Mutating a minibinder against Vibrio LuxT

The target was LuxT, a protein from the Vibrio harveyi group, and the sequence used may represent just one domain of it. The site was a helical surface with a hydrophobic patch bordered by charged side chains, and the binder was an 88-residue miniprotein. Every structure and binding effect described here was computed, not measured.

Target sequence: SNADGRIFKMFIEHLEFEKGLDAFSQSWIKALEDSEFLAILRLLFHHIVTSESAHEFAANGIDRLYKMVESQFGSGGDKELEWLIGRSLIQMSK

Starting binder: MSELVRELREKMAADDWREAAIDATRILLRALDNPHRLLRYLPGLKDIIAADDAEAEGRSEEELEEAREEARESGERLIEAVEEDEAQ

Modelled complex:
Amino acid sequence: SNADGRIFKMFIEHLEFEKGLDAFSQSWIKALEDSEFLAILRLLFHHIVTSESAHEFAANGIDRLYKMVESQFGSGGDKELEWLIGRSLIQMSK
Amino acid sequence: MSELVRELREKMAADDWREAAIDATRILLRALDNPHRLLRYLPGLKDIIAADDAEAEGRSEEELEEAREEARESGERLIEAVEEDEAQ
């Protein structure tokens, strides 16, 4: 939906894609301190089962994120993303 | 899942804690729709990440080995939980 696209854009705006993989990774680490970024992370990774709209946002959002990272950084980008997701899962559980 | 568990064991045995954290995260990603499994696996991921951090932070050899030992114990508990849940 239009709201889902806007929420995903808000999430992506915290991240740096144009200055290489290390800069992307550091922007994600910094973004973990932001309550908006964390709230969207919880929507992406925690609320898959509560509504059809949230489930679709999470499934589509995660897929889009992997595709963006693979497109921008090539081989190795998915590993960095998964390393970041692990840290994010810990932060979200607090 | 059995392949991820084997890889995680290998990475922990090799003290490759960055790769272990990635493997552990992949395991949790397969459990995202199961809050019970997610909660069971999180402590192992936390301690594995702490060992990765201790390495990156340049802690003393004694501090690093302590974090690694904690991570080995917690990582094995994560693996045991995964194996138990997969046998269901």

In the starting model, the binder's second helix formed salt bridges from R18, E19 and R26 to target E80, K79 and E82 respectively. Binder I22 lay against target K79 and W83, T25 against I85 and G86, and L28 against L89, while binder L29 and the loop residue L32 covered target F45. On the third helix, binder L42, L45, K46 and I49 spread over target G86, R87, L89 and I90. Binder D52 and D53 both paired with target R87, and D52 also hydrogen-bonded to W83. This was the first working design, meaning the best so far, on which each variant was built and against which it was judged.

The first variant changed K to L at position 46 and D to E at position 53. Due to these mutations, the predicted interaction was undermined. Binder L46 reached target L89 as well as I90, and E53 kept the salt bridge to R87. Other contacts were reshuffled, with some gained but binder I22 leaving target K79 and L28 leaving L89. Those losses may have outweighed the gains, and the pair was dropped.

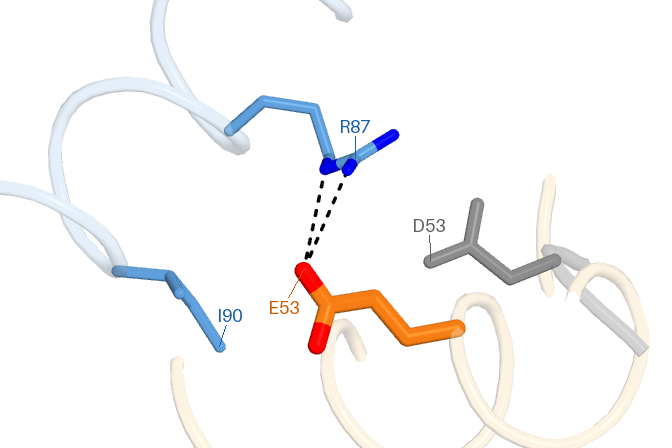
D to E at position 53 near target R87 and I90, with the old side chain gray, the new one orange and target residues blue. Dashes in these pictures mark polar contacts in a single prediction; the description keeps to bonds found in a majority of the models.

Next came T to Y at position 25 and D to Y at position 53. Scoring them suggested much poorer binding, with no reliable placement of the binder. Binder T25 had sat against target I85 and G86, where a ring may not fit, and D53 had supplied a charge partner for R87. Either change could have been responsible.

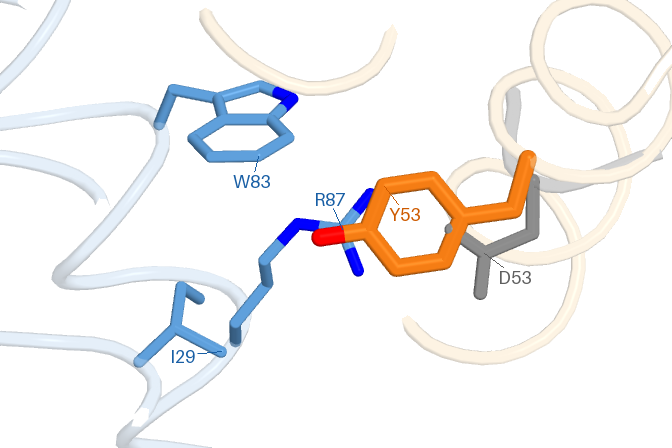
D to Y at position 53, laid onto the earlier pose, with target I29, W83 and R87.

Another variant combined I to W at position 22 with K to Y at position 46. Per the model, this probably lowered affinity sharply, and the binding mode became uncertain. Binder I22 had rested against target K79 and W83, and K46 against I90. Crowding by the aromatic rings was plausible, but could not be assigned to either position.

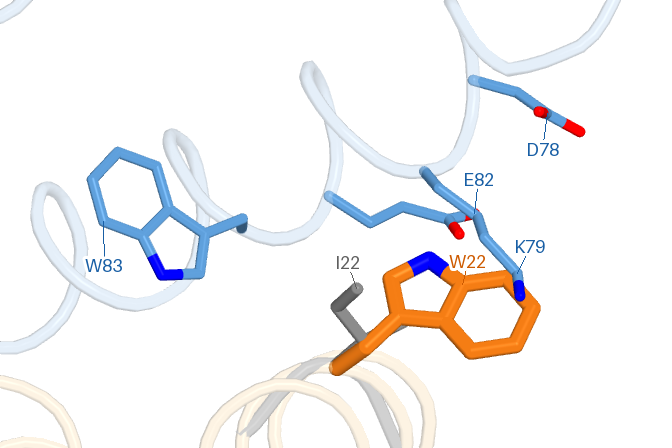
I to W at position 22, laid onto the earlier pose, with target D78, K79, E82 and W83.

L to M at position 32 probably left the binder holding the target just as tightly in the model. The flexible methionine kept leucine's contact with target F45 and also reached H47 and L89. Touching more residues brought no clear gain, so the working design kept leucine.

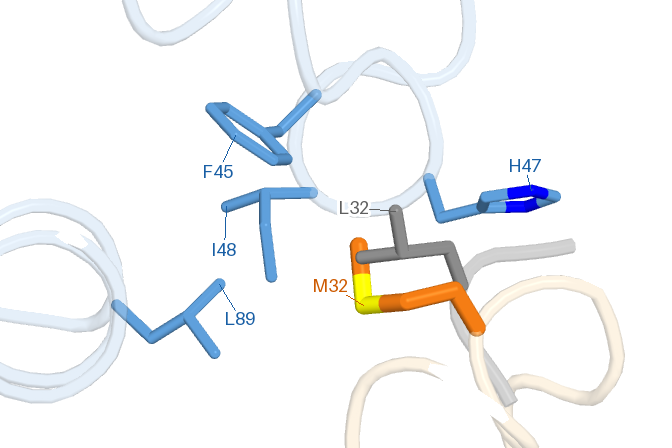
L to M at position 32, with target F45, H47, I48 and L89.

D to E at position 53 was then scored alone, and the computed verdict was inconsequential. Both acids formed the salt bridge to target R87, so the extra length seemed to be tolerated, and aspartate stayed. This pointed to leucine at binder position 46, alone or in combination, as the trouble in the first variant.

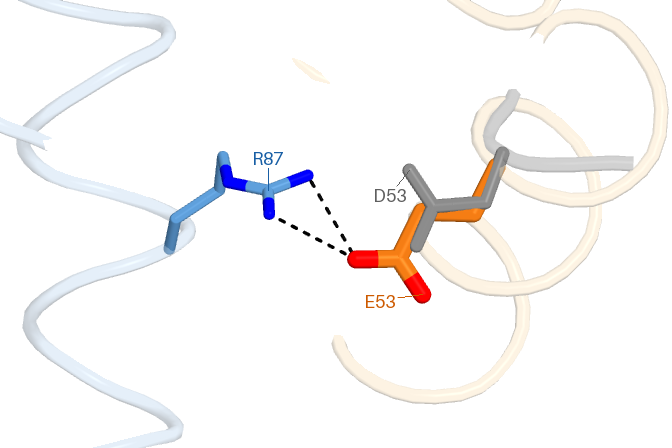
D to E at position 53, with target R87.

For this binder, A to R at position 21 together with D to E at position 52 was predicted to help binding. Binder A21 had only grazed target W83, whereas R21 lay against it and hydrogen-bonded to its backbone, although this put a positive charge near target R87. Binder E52 kept the hydrogen bond to W83 and added packing there, but lost the salt bridge to R87. Enclosing the tryptophan more fully probably outweighed the electrostatic costs. Neither mutation could be credited alone, and both entered the working design.

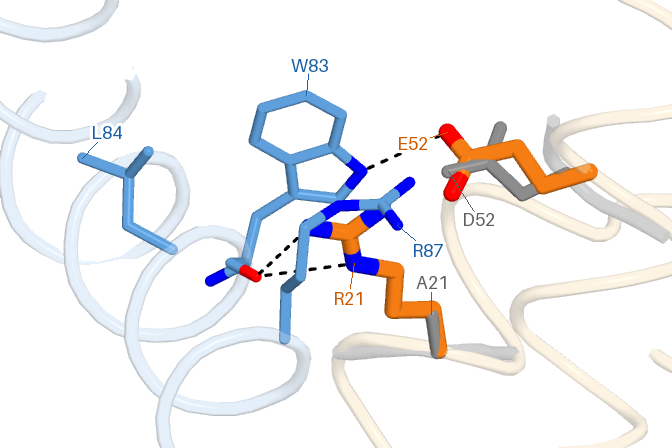
A to R at position 21 and D to E at position 52, with target W83, L84 and R87.

The following variant carried L to M at position 29 and E to V at position 52. Due to this pair, the modelled interaction was badly undermined, and no dependable complex emerged. Binder L29 had contacted target F45 and I85. Methionine could in principle do likewise, but valine could not replace E52's hydrogen bond to W83, making it the likelier suspect.

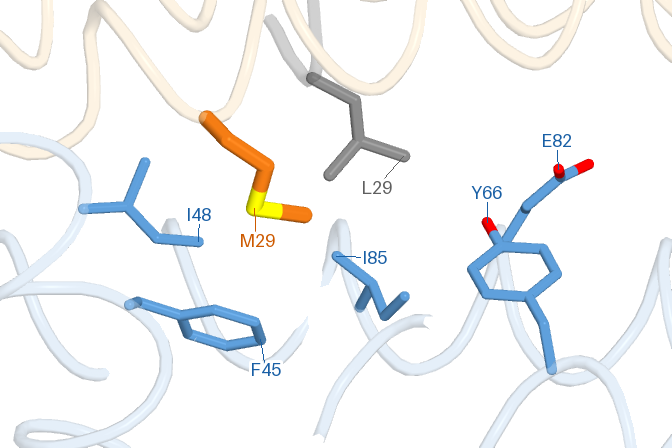
L to M at position 29, with target F45, I48, Y66, E82 and I85.

Scoring L to F at position 45 with E to S at position 52 suggested far poorer binding, again without a trustworthy pose. Binder L45 had fitted against target G86, L89 and I90, where a rigid ring might be awkward. Serine can hydrogen-bond, but may have been too short to reach target W83 as E52 did. The two effects could not be separated.

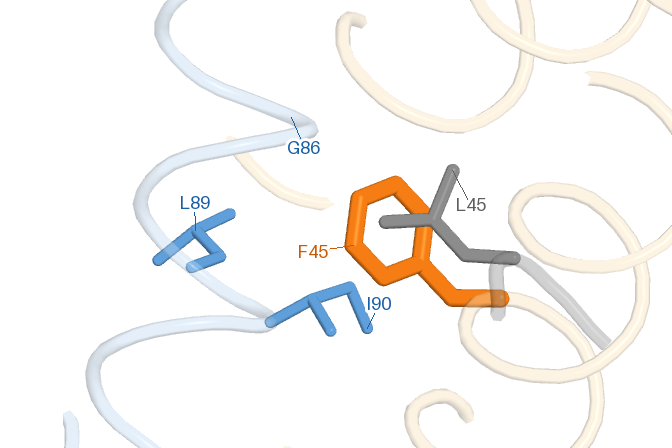
L to F at position 45, with target G86, L89 and I90.

Then came L to Y at position 32 and K to L at position 46. Per the model, they probably reduced affinity greatly, leaving the binder's position unresolved. Binder L32 had touched target F45, while K46 only brushed I90 in this working design. Tyrosine may have been too bulky beside F45, but leucine at position 46 was already under suspicion.

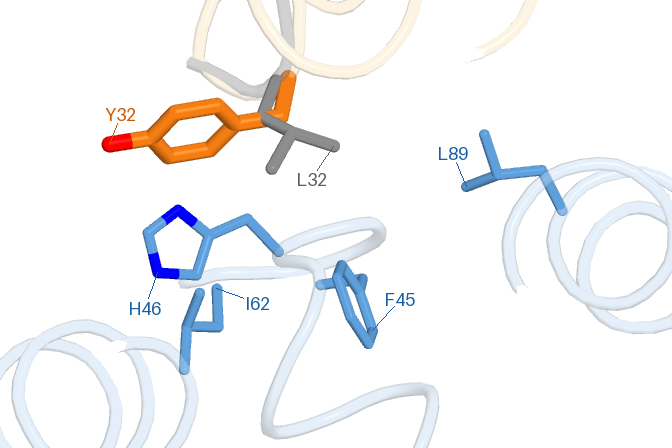
L to Y at position 32, laid onto the earlier pose, with target F45, H46, I62 and L89.

L to D at position 39 probably left the binder gripping the target much more tightly, according to the prediction. Neither residue made a lasting contact with the target, though binder L42 and K46 both gained packing against target I90. An acid near the start of a helix can stabilize it, so the third helix may have been better seated, but the contacts did not really explain so large a gain. D39 joined the working design.

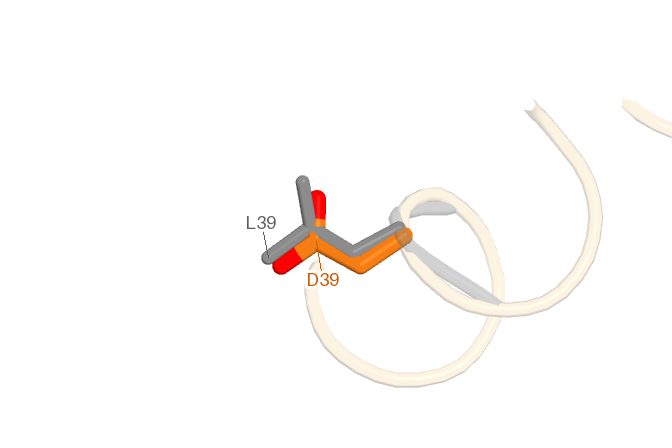
L to D at position 39, with no target residue near enough to be drawn.

A variant with L to S at position 42 and D to E at position 53 was scored next, and the computed verdict was strongly detrimental. Binder S42 hydrogen-bonded to target S93 in place of leucine's packing against L89 and I90, and E53 traded the R87 salt bridge for a hydrogen bond to W83. The binder shifted, with R18 moving from target E80 and W83 to E82, and E19 losing K79. Since E53 alone had been harmless earlier, losing the hydrophobic anchor at position 42 was the likelier cause.

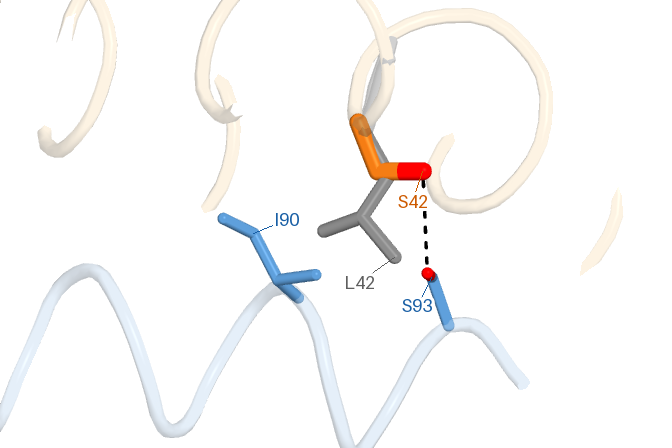
L to S at position 42, with the old binder laid onto the new pose, near target I90 and S93.

For this binder, R to Q at position 18 plus I to V at position 22 was predicted to hinder binding severely, and no convincing pose was found. Binder R18 had paired with target E80 and leaned on W83, while I22 touched K79 and W83. Removing the charge and shortening the hydrophobic side chain could each have loosened this end of the interface.

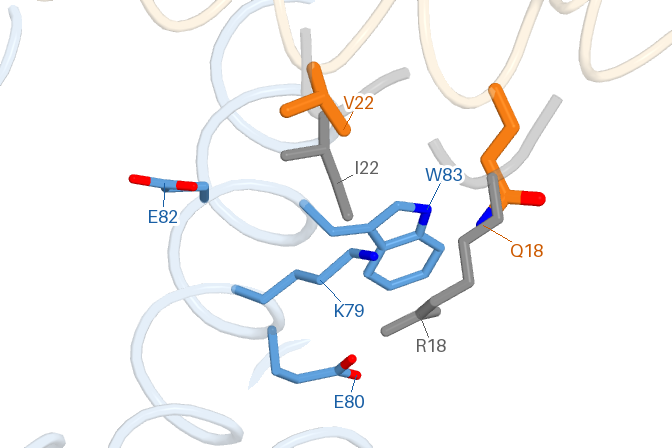
R to Q at position 18 and I to V at position 22, with target K79, E80, E82 and W83.

With K to M at position 46, the predicted interaction was undisturbed. Methionine lay against target I90 just as lysine had, suggesting that a long, unbranched chain mattered more than the charge. That would also fit the poorer results of variants carrying leucine or tyrosine here. Lysine was retained.

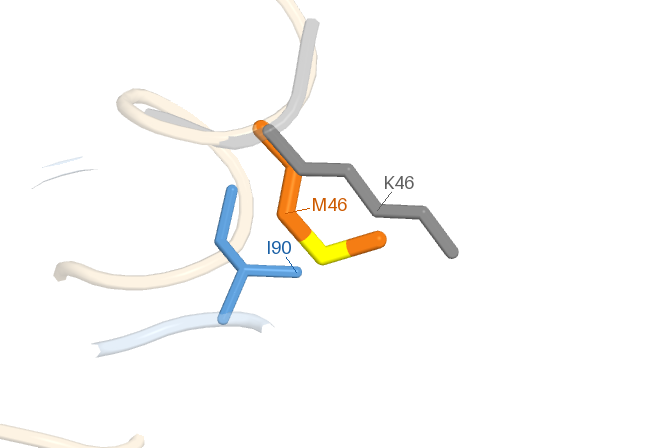
K to M at position 46, with target I90.

Scoring T to I at position 25 with L to M at position 32 suggested much weaker binding, and the complex could not be modelled reliably. Binder T25 had nestled against target E82, I85 and G86, and L32 against F45. Methionine had been neutral in the starting design, so suspicion fell on isoleucine. As with tyrosine earlier, there may have been too little room at position 25.

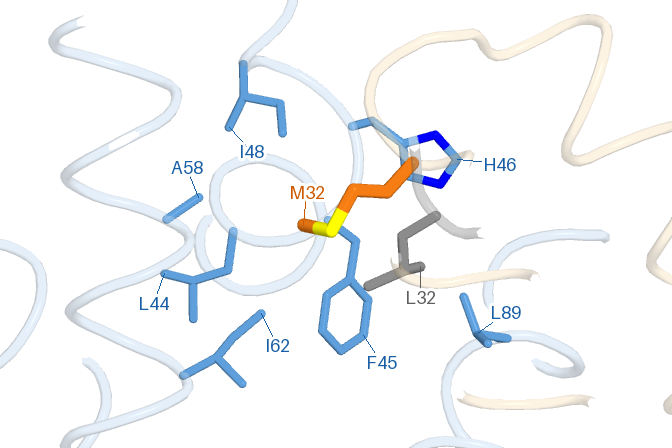
L to M at position 32, with target residues including F45, H46, I48 and L89.

Per the model, R to L at position 26 probably cut affinity drastically, leaving no well-defined pose. Binder R26 had both lain along target E82 and formed a salt bridge with it. Leucine offered that acid no polar partner, and since this was a single mutation, it was good evidence that the arginine mattered.

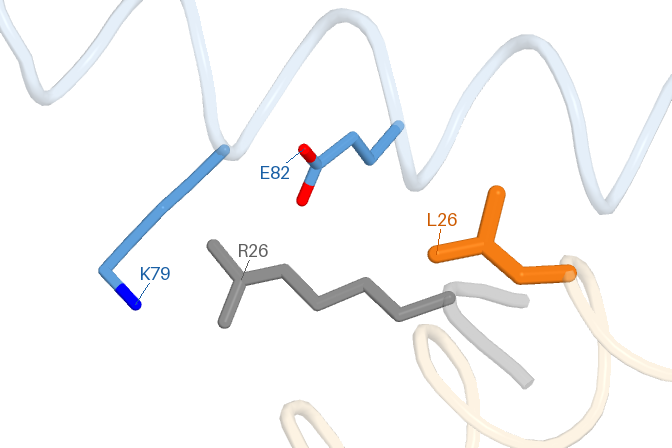
R to L at position 26, with target K79 and E82.

L to W at position 45 probably left the binder attached far less tightly, as the model could no longer place it with confidence. Binder L45 had sat over target G86, between L89 and I90. A glycine lets a partner helix come very close, and tryptophan was probably too large for that gap, as phenylalanine may have been.

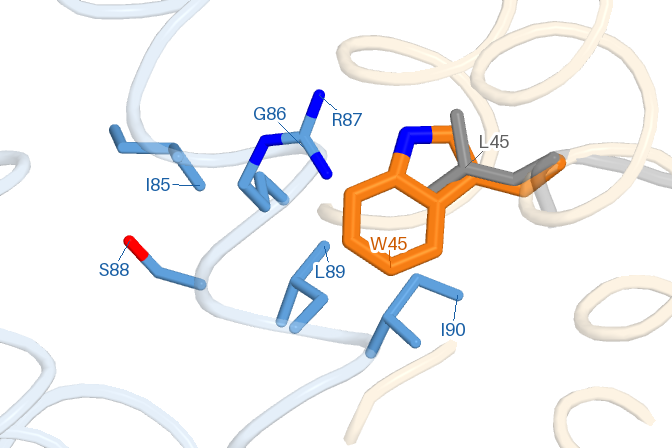
L to W at position 45, laid onto the earlier pose, with target I85 through I90.

R to V at position 21 and D to V at position 53 were scored together, and the computed verdict was detrimental. Binder V21 still touched target W83 but lost the backbone hydrogen bond, while V53 hardly reached R87 and could not form a salt bridge. Removing the like charge near R87 apparently did not make up for these polar losses.

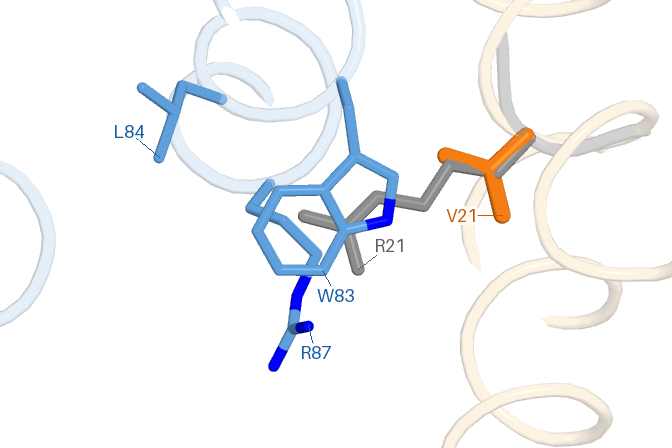
R to V at position 21, with target W83, L84 and R87.

For this binder, L to Y at position 29 with L to R at position 42 was expected to hinder binding greatly, and no credible arrangement resulted. Binder L29 had covered target F45, and L42 had covered L89 and I90. Tyrosine added bulk and arginine brought a charge to a hydrophobic patch, so either could have been to blame.

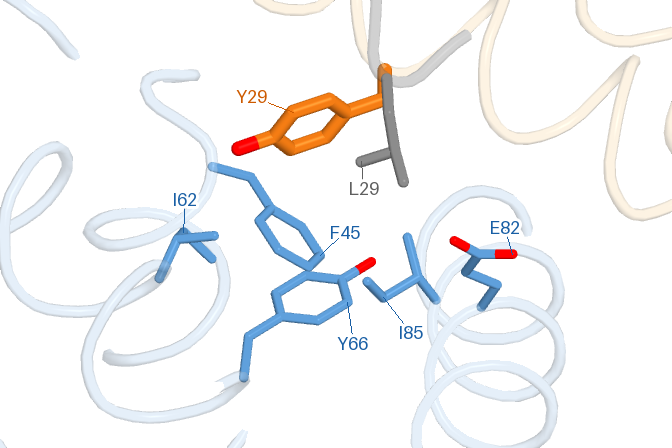
L to Y at position 29, with target F45, I62, Y66, E82 and I85.

Due to E to V at position 52 alone, the predicted interaction was heavily undermined, with the pose left in doubt. Binder E52 had hydrogen-bonded to target W83 and rested against it. Aspartate had also made that bond, so an acid able to reach W83 appeared important. Valine here was enough to account for the earlier result with methionine at position 29, leaving that methionine's own effect unknown.

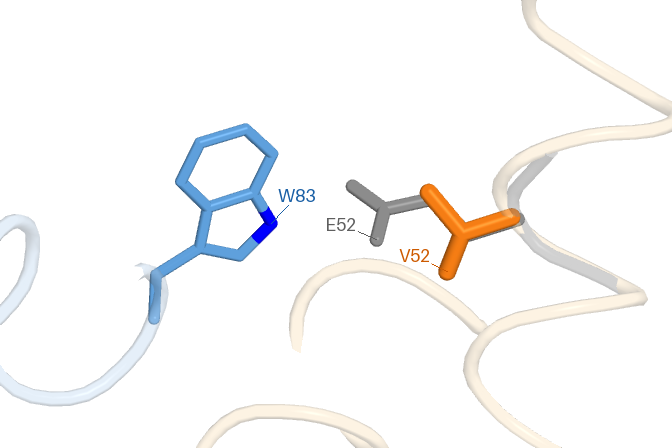
E to V at position 52, laid onto the earlier pose, with target W83.

The best design overall therefore carried A to R at position 21, L to D at position 39 and D to E at position 52. Its interface was modelled with confidence, and it was predicted to bind far better than the start.

Final binder: MSELVRELREKMAADDWREARIDATRILLRALDNPHRLDRYLPGLKDIIAAEDAEAEGRSEEELEEAREEARESGERLIEAVEEDEAQ

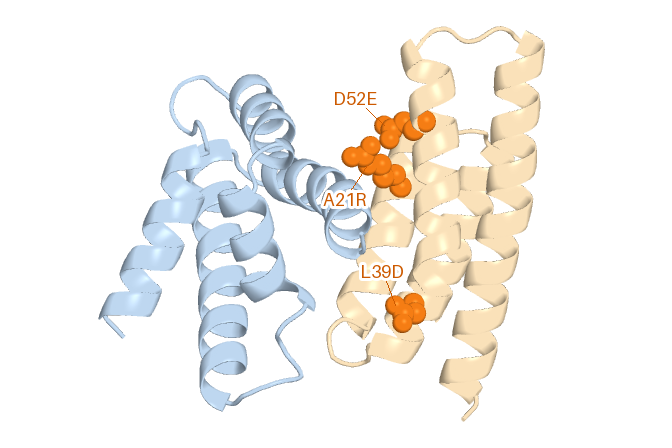
The final complex, with the target pale blue, the binder pale orange and the side chains that differ from the start as orange spheres.

For this target, the predictions favored a binder that surrounds W83 and meets the neighboring charges. The clearest requirements were arginine at binder position 26 for target E82 and an acid at position 52 for W83, best as glutamate alongside R21. Either acid at binder position 53 served target R87. Binder R18, E19 and I22 completed that end against target K79, E80 and W83, though none was tested alone.

Across the hydrophobic patch, the predictions favored leucines at binder positions 42 and 45 against target L89 and I90, a small residue such as threonine at 25 over G86, and aliphatic side chains at 29 and 32 over F45. Lysine or methionine suited binder position 46, and aspartate was preferred to leucine at 39, outside the direct contacts. The things to avoid were hydrophobic replacements for the key charged residues, polar residues at position 42, and added aromatic bulk. Every variant that introduced an aromatic ring was predicted to bind far worse, although only tryptophan at position 45 was tested by itself.